# Fitting a minibinder to 3-dehydroquinate dehydratase

Our starting design is an 86-residue minibinder set against 3-dehydroquinate dehydratase from Pseudoxanthomonas. The structures are computed rather than measured, and each effect on binding is a call based on the predicted interface.

Target: MNLLIIEGPHASSAGHAPMLAPRAVRGLQSQARARGHTVFHCHCPSVDALLTGLRAGTSLDARMLLLDSGDIAANDPGLPALRETLDQLSMPYIEVHDDSAQVLETYLDLRHAPLATVVFNRDRHAGHTLALSIALRRLAMPASGV

Starting binder: RRRFPGAEIEEEVDDDGFDEVRAVPTNRDPDDPDIGFMIRVNRRFFSPEDLELDFRFRRDRDGRVVEVELRLGDDPRWYRYRFERV

The predicted pose of the binder on its target:
């Protein structure tokens, strides 16, 4: 099964990289492969890139999205399009963040709610590995489950 | 609510059918923004029991929780969060 991990823009801050290191991405891909899944990863340095990545993911046969939307200004002109794109996703998604202020549900009125939201303060890699573990557990559940 | 020695696990179902699961040290300043971690799940897709969460806590010599560890089900990985205050 195909899983998609999309990272949005992150502001530079002490102790935080702008994106996951390549070794961390390979670790996530190995974690999924051990369960028979393939992870595609995309880093989107802007909200416009994020919208493009999400729309491309909709045309892929992805079964799960991990969305680390990152730091998006509350007045970003792309927010209405982001809300609409998320509302039209054909797959379940998990929010993953290293800061609770980034959680989309706190500032977007979403009709397509996430499967779960993971916040792991100050450790994005741990947050992503945890969110991926939740995703893999969900994909292993019987189809008769909710 | 479920409780562990020196920490609380809070589970709440909101109007949208979500459960929030996190571990909070019992003597932590409630105004401290460092929540450690939070897992919020949508009950349309699974129950909290489907995650099979397991917790371990490490304490300093004064009995304060300084680290929490989390594991999901039979996943051999422990996720560690260290609080920065002593």
């Amino acid at each position: 099964m195909n899983l998609l991990i999309i990272e949005g823009p992150h502001a530079s801050s002490a102790g935080h990289a702008p994106m996951l290191a390549p070794r961390a991405v390979r670790g996530l891909q190995s974690q999924a492969r051990a369960r028979g899944h393939t992870v595609f990863h995309c880093h989107c340095p802007s909200v416009d890139a994020l919208l493009t990545g999400l729309r491309a993911g909709t045309s892929l046969d992805a079964r799960m999205l991990l969305l680390d939307s990152g730091d998006i200004a509350a007045n970003d002109p792309g927010l209405p399009a982001l809300r609409e794109t998320l509302d039209q996703l054909s797959m379940p998604y998990i929010e993953v963040h290293d800061d609770s202020a980034q959680v989309l549900e706190t500032y977007l009125d979403l009709r397509h709610a996430p499967l779960a939201t993971v916040v792991f303060n100050r450790d994005r890699h741990a947050g992503h590995t945890l969110a991926l573990s939740i995703a893999l557990r969900r994909l292993a559940m019987p189809a008769s489950g909710v | 609510r479920r409780r562990f020695p020196g920490a609380e696990i809070e589970e709440e179902v909101d109007d949208d059918g979500f459960d929030e699961v996190r571990a909070v040290p019992t003597n932590r300043d409630p105004d401290d923004p460092d929540i450690g971690f939070m897992i919020r799940v949508n009950r349309r897709f699974f129950s909290p029991e489907d995650l099979e969460l397991d917790f371990r806590f490490r304490r300093d010599r004064d009995g304060r929780v300084v680290e929490v560890e989390l594991r999901l089900g039979d996943d051999p990985r422990w996720y560690r969060y260290r609080f920065e205050r002593v």

The binder's central strand, around G36 to N42, pairs with the target's backbone from L115 to N121. Beside it, binder residues I39, F46, L51, L72 and Y79 cover the target helix carrying L130 and I134. Below, residues are the binder's unless marked as the target's, and each mutant is built on and compared with the best design so far.

## The helix face and its borders

Q: Is F37Y with L72E and R82I an upgrade for binding?

A: No, it is a large predicted downgrade, with no reliable pose. L72 lay against target L130, S133 and I134, a mostly greasy patch that probably resists a charge. F37 and R82 also touched the target, so the blame may be shared.

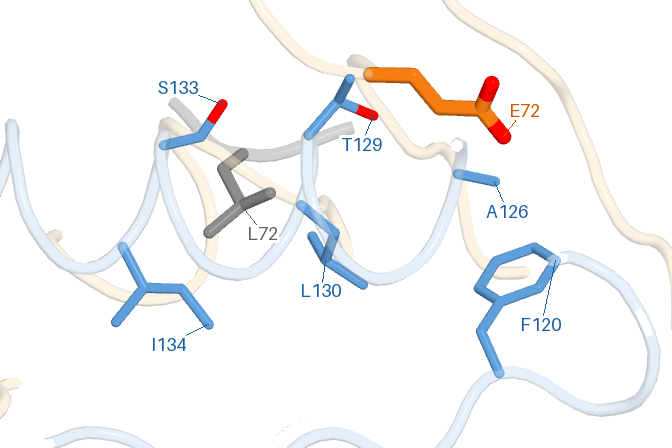
L72E laid onto the earlier pose near target L130, S133 and I134, with the old side chain gray, the new orange and the target blue. Dashes in these pictures mark polar contacts in a single prediction; the text counts only contacts that most of the models share.

Q: Would you call R43G with R44Q and E84N a gain or a loss?

A: Seemingly a large loss, as the prediction cannot place the binder with confidence. Neither arginine had a lasting target contact, but E84 formed a salt bridge with target R122. Neutral asparagine cannot replace that, which may contribute.

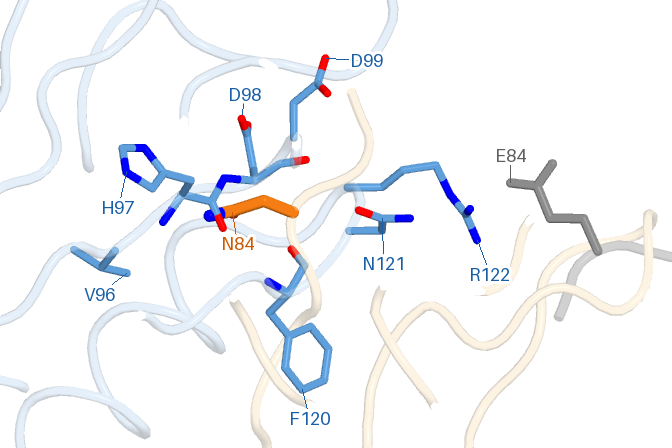
E84N laid onto the earlier pose near target F120, N121 and R122.

Q: Does Y79H bind more tightly?

A: Yes, it is predicted to, and we keep it. Histidine gives up tyrosine's contact with target F120 but still meets target T129, L130 and S133. D75 gains a salt bridge to target R35, and R77 shifts from target T129 to Q31. The smaller ring may let this edge settle closer.

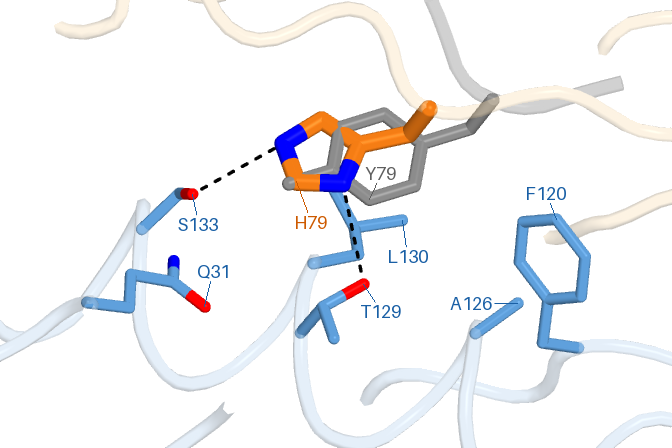
Y79H among target F120, T129, L130 and S133.

Q: Could F37M, L51E, D75Y and R82Q together weaken the interaction?

A: Yes, greatly, in a prediction that finds no dependable pose. The swaps remove the ring against target F120 and the acid paired with target R35, and put a charge near target I134. Any of these could matter.

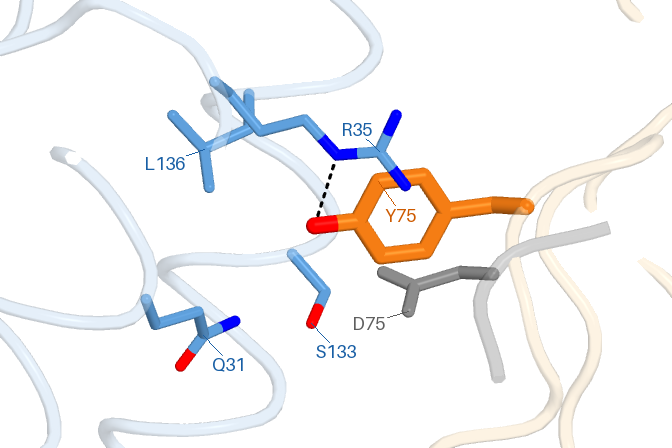
D75Y near target Q31, R35 and S133.

## The paired strand and adjoining loop

Q: Say we engineer in G36A. Gain, loss or no real change?

A: A predicted loss. The backbone hydrogen bond to target N121 survives, but D34 loses its hydrogen bond to that residue and its salt bridge to target R122. In this setting, the added methyl may nudge the strand's end.

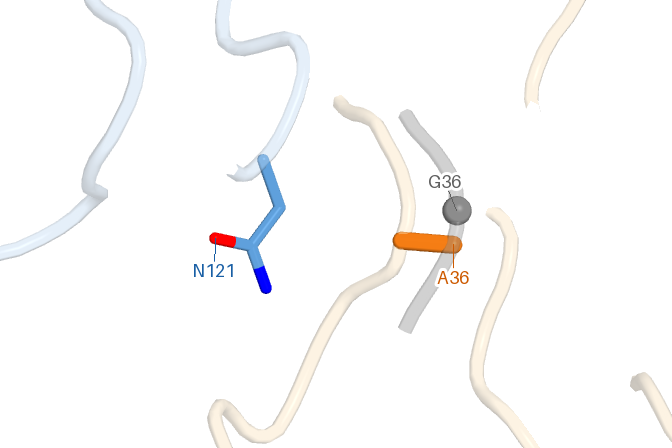
G36A beside target N121.

Q: Is D34E with R40M and V41N expected to enhance or reduce affinity?

A: It is expected to reduce it sharply, leaving no trustworthy pose. Methionine cannot keep R40's salt bridge to target E105, glutamate lengthens the acid that met target R122, and asparagine suits strands less than valine. Their effects cannot be separated.

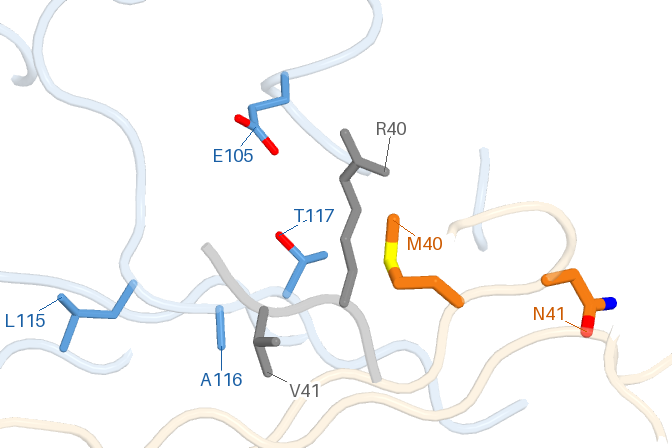
R40M and V41N laid onto the earlier pose near target E105, L115, A116 and T117.

Q: Is F46D with L51N and R77N an upgrade?

A: No, it is a steep predicted downgrade, and the binder's placement becomes uncertain. F46 nestled among target L115, I134, R138 and M141. A short, charged aspartate probably suits that largely nonpolar hollow poorly, though the other swaps may contribute.

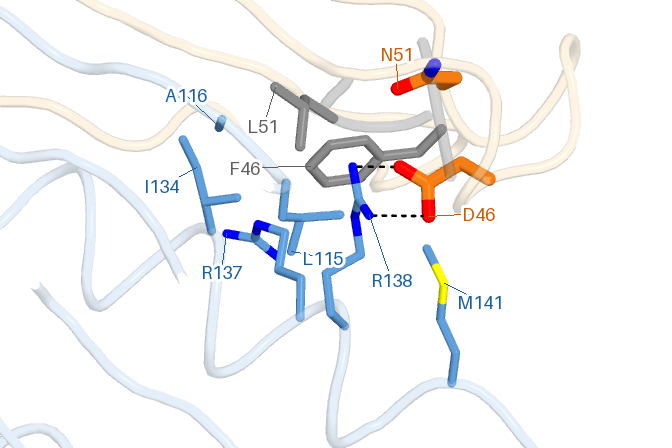
F46D and L51N near target L115, I134, R137 and M141.

Q: Is F46L with R77I and R80P a gain or a loss, in your view?

A: Seemingly a wash in the prediction, so we leave it behind. Leucine keeps only target L115 from F46's contacts, I77 meets target Q31 as arginine did, and P80 merely grazes the target. Staying nonpolar at 46 may matter more than filling the hollow.

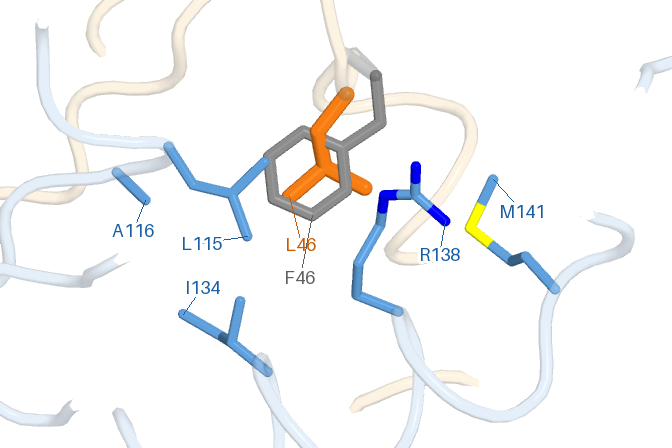
F46L near target L115, I134, R138 and M141.

Q: Does a mutant with F37Y, N42A, L51Y and E52D bind more tightly?

A: No, predicted binding is far weaker, without a credible pose. Alanine cannot make N42's side-chain hydrogen bond to the backbone of target P114, and aspartate shortens the acid that reached target R137. The new tyrosines further cloud the cause.

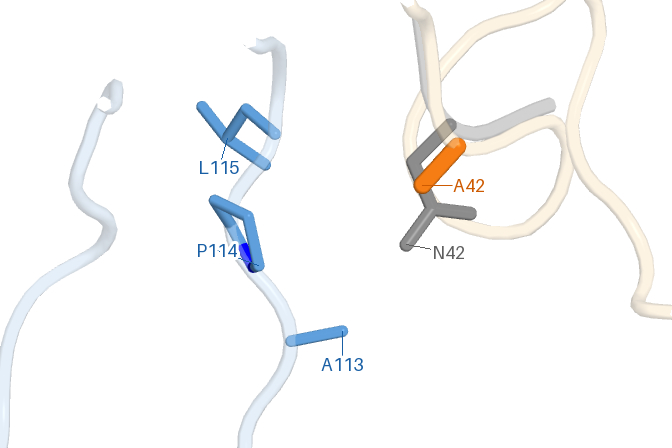
N42A beside target A113, P114 and L115.

## The rim of the interface

Q: Could I35L with V41L and F45Y weaken the interaction?

A: Unlikely; the prediction is stronger binding, and these swaps stay. Y45 rests on target L115 as phenylalanine did, L41 still only brushes the target, and both position 35 and D34 loosen their hold on target N121. These contacts do not explain the gain.

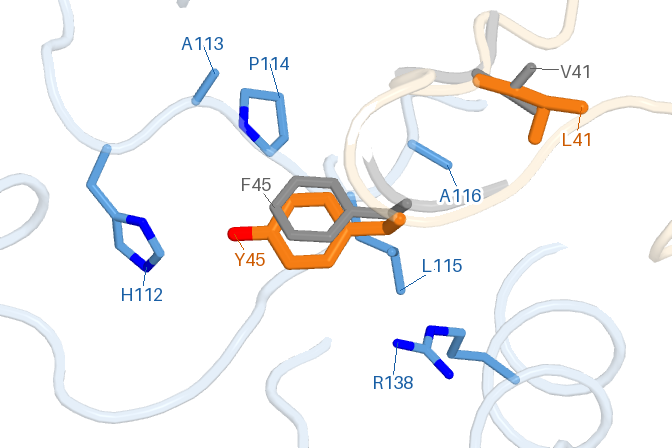
F45Y and V41L near target P114, L115, A116 and R138.

Q: Say we add V13R, P48L, E52Q and R77I. Gain, loss or no real change?

A: A predicted gain, and all are carried forward. Positions 13 and 48 make no lasting target contact, and I77 stays on target Q31. E52 had drifted from target R137, whereas Q52 hydrogen-bonds to it, as does L51's backbone. Y45 also reaches target P92. This may outweigh losing D74's salt bridge to target R137 and H79's hydrogen bond to target T129.

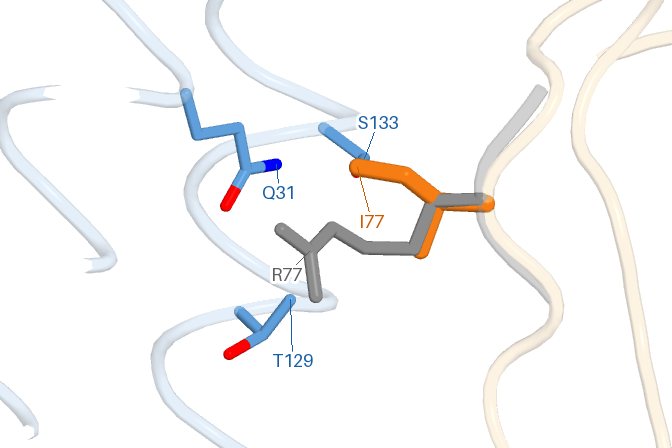
R77I near target Q31, T129 and S133.

Q: Are P25D, N27D and G36A together expected to enhance or reduce affinity?

A: They are expected to enhance it, and we keep them. Neither aspartate holds the target. A36 retains the backbone pairing with target N121, while L35 gains contacts with target V119 and N121. G36A hurt earlier, but D34's hydrogen bond is now already gone, so context may be the difference, or the aspartates may help indirectly.

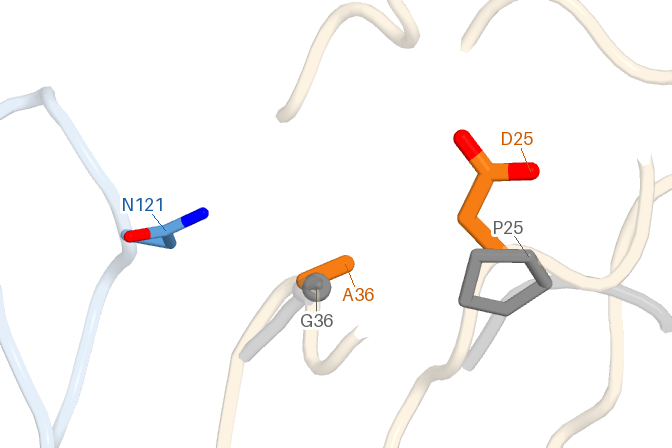
G36A and P25D, with target N121.

## The core contacts

Q: Is A36Q with L72M and R82Q an upgrade?

A: No, it is a predicted downgrade. Q36 keeps its backbone bond and M72 adds target L130, but position 82 loses its faint touch on target R122, and Y81's hydrogen bond moves from there to target N121. L35 and I39 lose packing on target V119 and I134, respectively, suggesting a poorer fit along the strand.

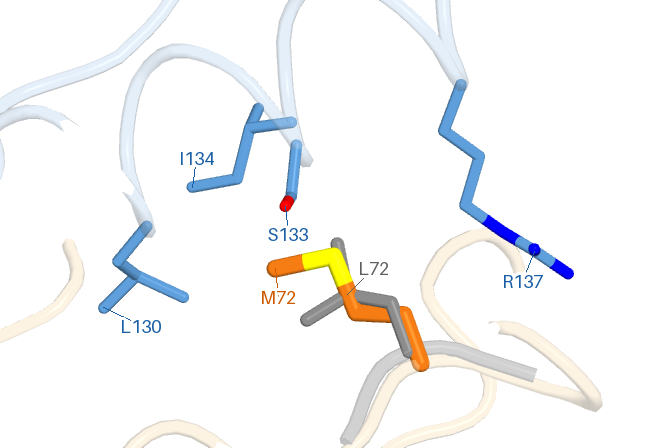
L72M against target L130, S133, I134 and R137.

Q: Would you judge F37L, D50A, L51G and L72F together a gain or a loss?

A: Seemingly a large loss in predicted binding. L37 and F72 keep their predecessors' contacts, but A50 and G51 let go of target I134, R137 and M141. Trimming these side chains may unseat the loop. L35, M38 and I39 also lose packing, which new contacts from F18 and R40 apparently cannot offset.

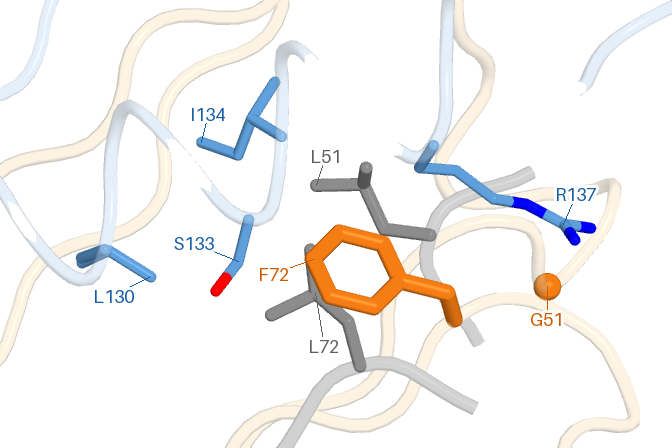
L72F and L51G near target L130, S133, I134 and R137.

Q: Does R40K bind more tightly?

A: No, predicted binding is essentially unchanged, so arginine stays. Lysine keeps the backbone bond to target T117 and restores the salt bridge to target E105, which had lapsed. That charge pair seems to add little here.

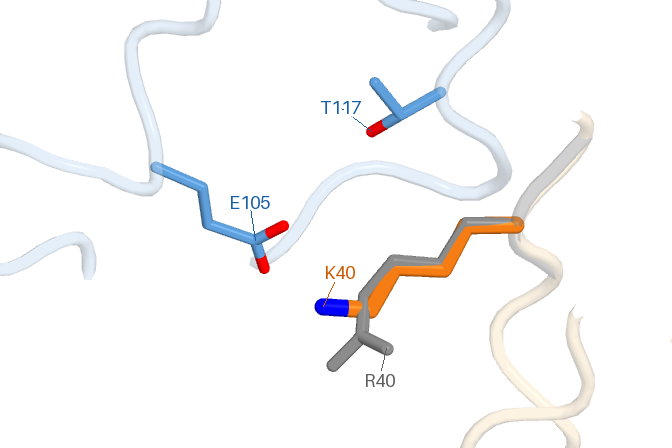
R40K beside target E105 and T117.

Q: Could N42M weaken the interaction?

A: Yes, it is predicted to weaken it severely, with no convincing pose left. N42 lay against target L115 and hydrogen-bonded to the backbone of target P114 and L115. Methionine lacks its polar amide, so this lone swap suggests that asparagine anchors the end of the pairing.

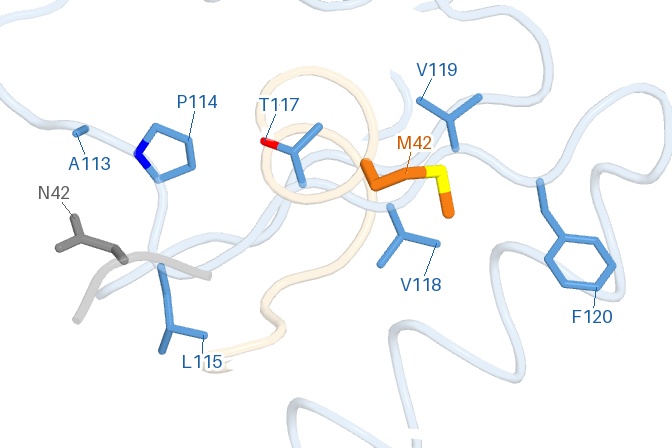
N42M laid onto the earlier pose near target A113, P114 and L115.

## What this target wants

The best design overall carries Y79H, I35L, V41L, F45Y, V13R, P48L, E52Q, R77I, P25D, N27D and G36A. It is predicted to bind far better than the start, with a confidently modelled interface.

Final binder: RRRFPGAEIEEERDDDGFDEVRAVDTDRDPDDPDLAFMIRLNRRYFSLEDLQLDFRFRRDRDGRVVEVELRLGDDPIWHRYRFERV

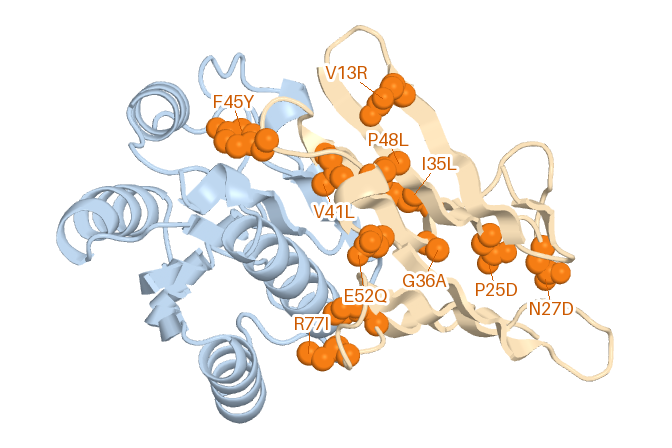
The final complex, with the target pale blue, the binder pale orange and side chains changed from the start as orange spheres.

The predictions favor a binder strand paired with target L115 to N121, with a small residue at 36 and asparagine at 42. They favor nonpolar side chains at 37, 39, 46, 51 and 72, covering target F120, L115, L130, I134 and M141. Around these, the best design places histidine at 79 by target S133, glutamine at 52 by target R137, and Y81 and E84 by target R122. Arginine or lysine serves at 40.

The predictions argue against replacing N42 and, less surely because those swaps came in groups, against putting acids at 46, 51 or 72 or trimming the side chains at 50 and 51.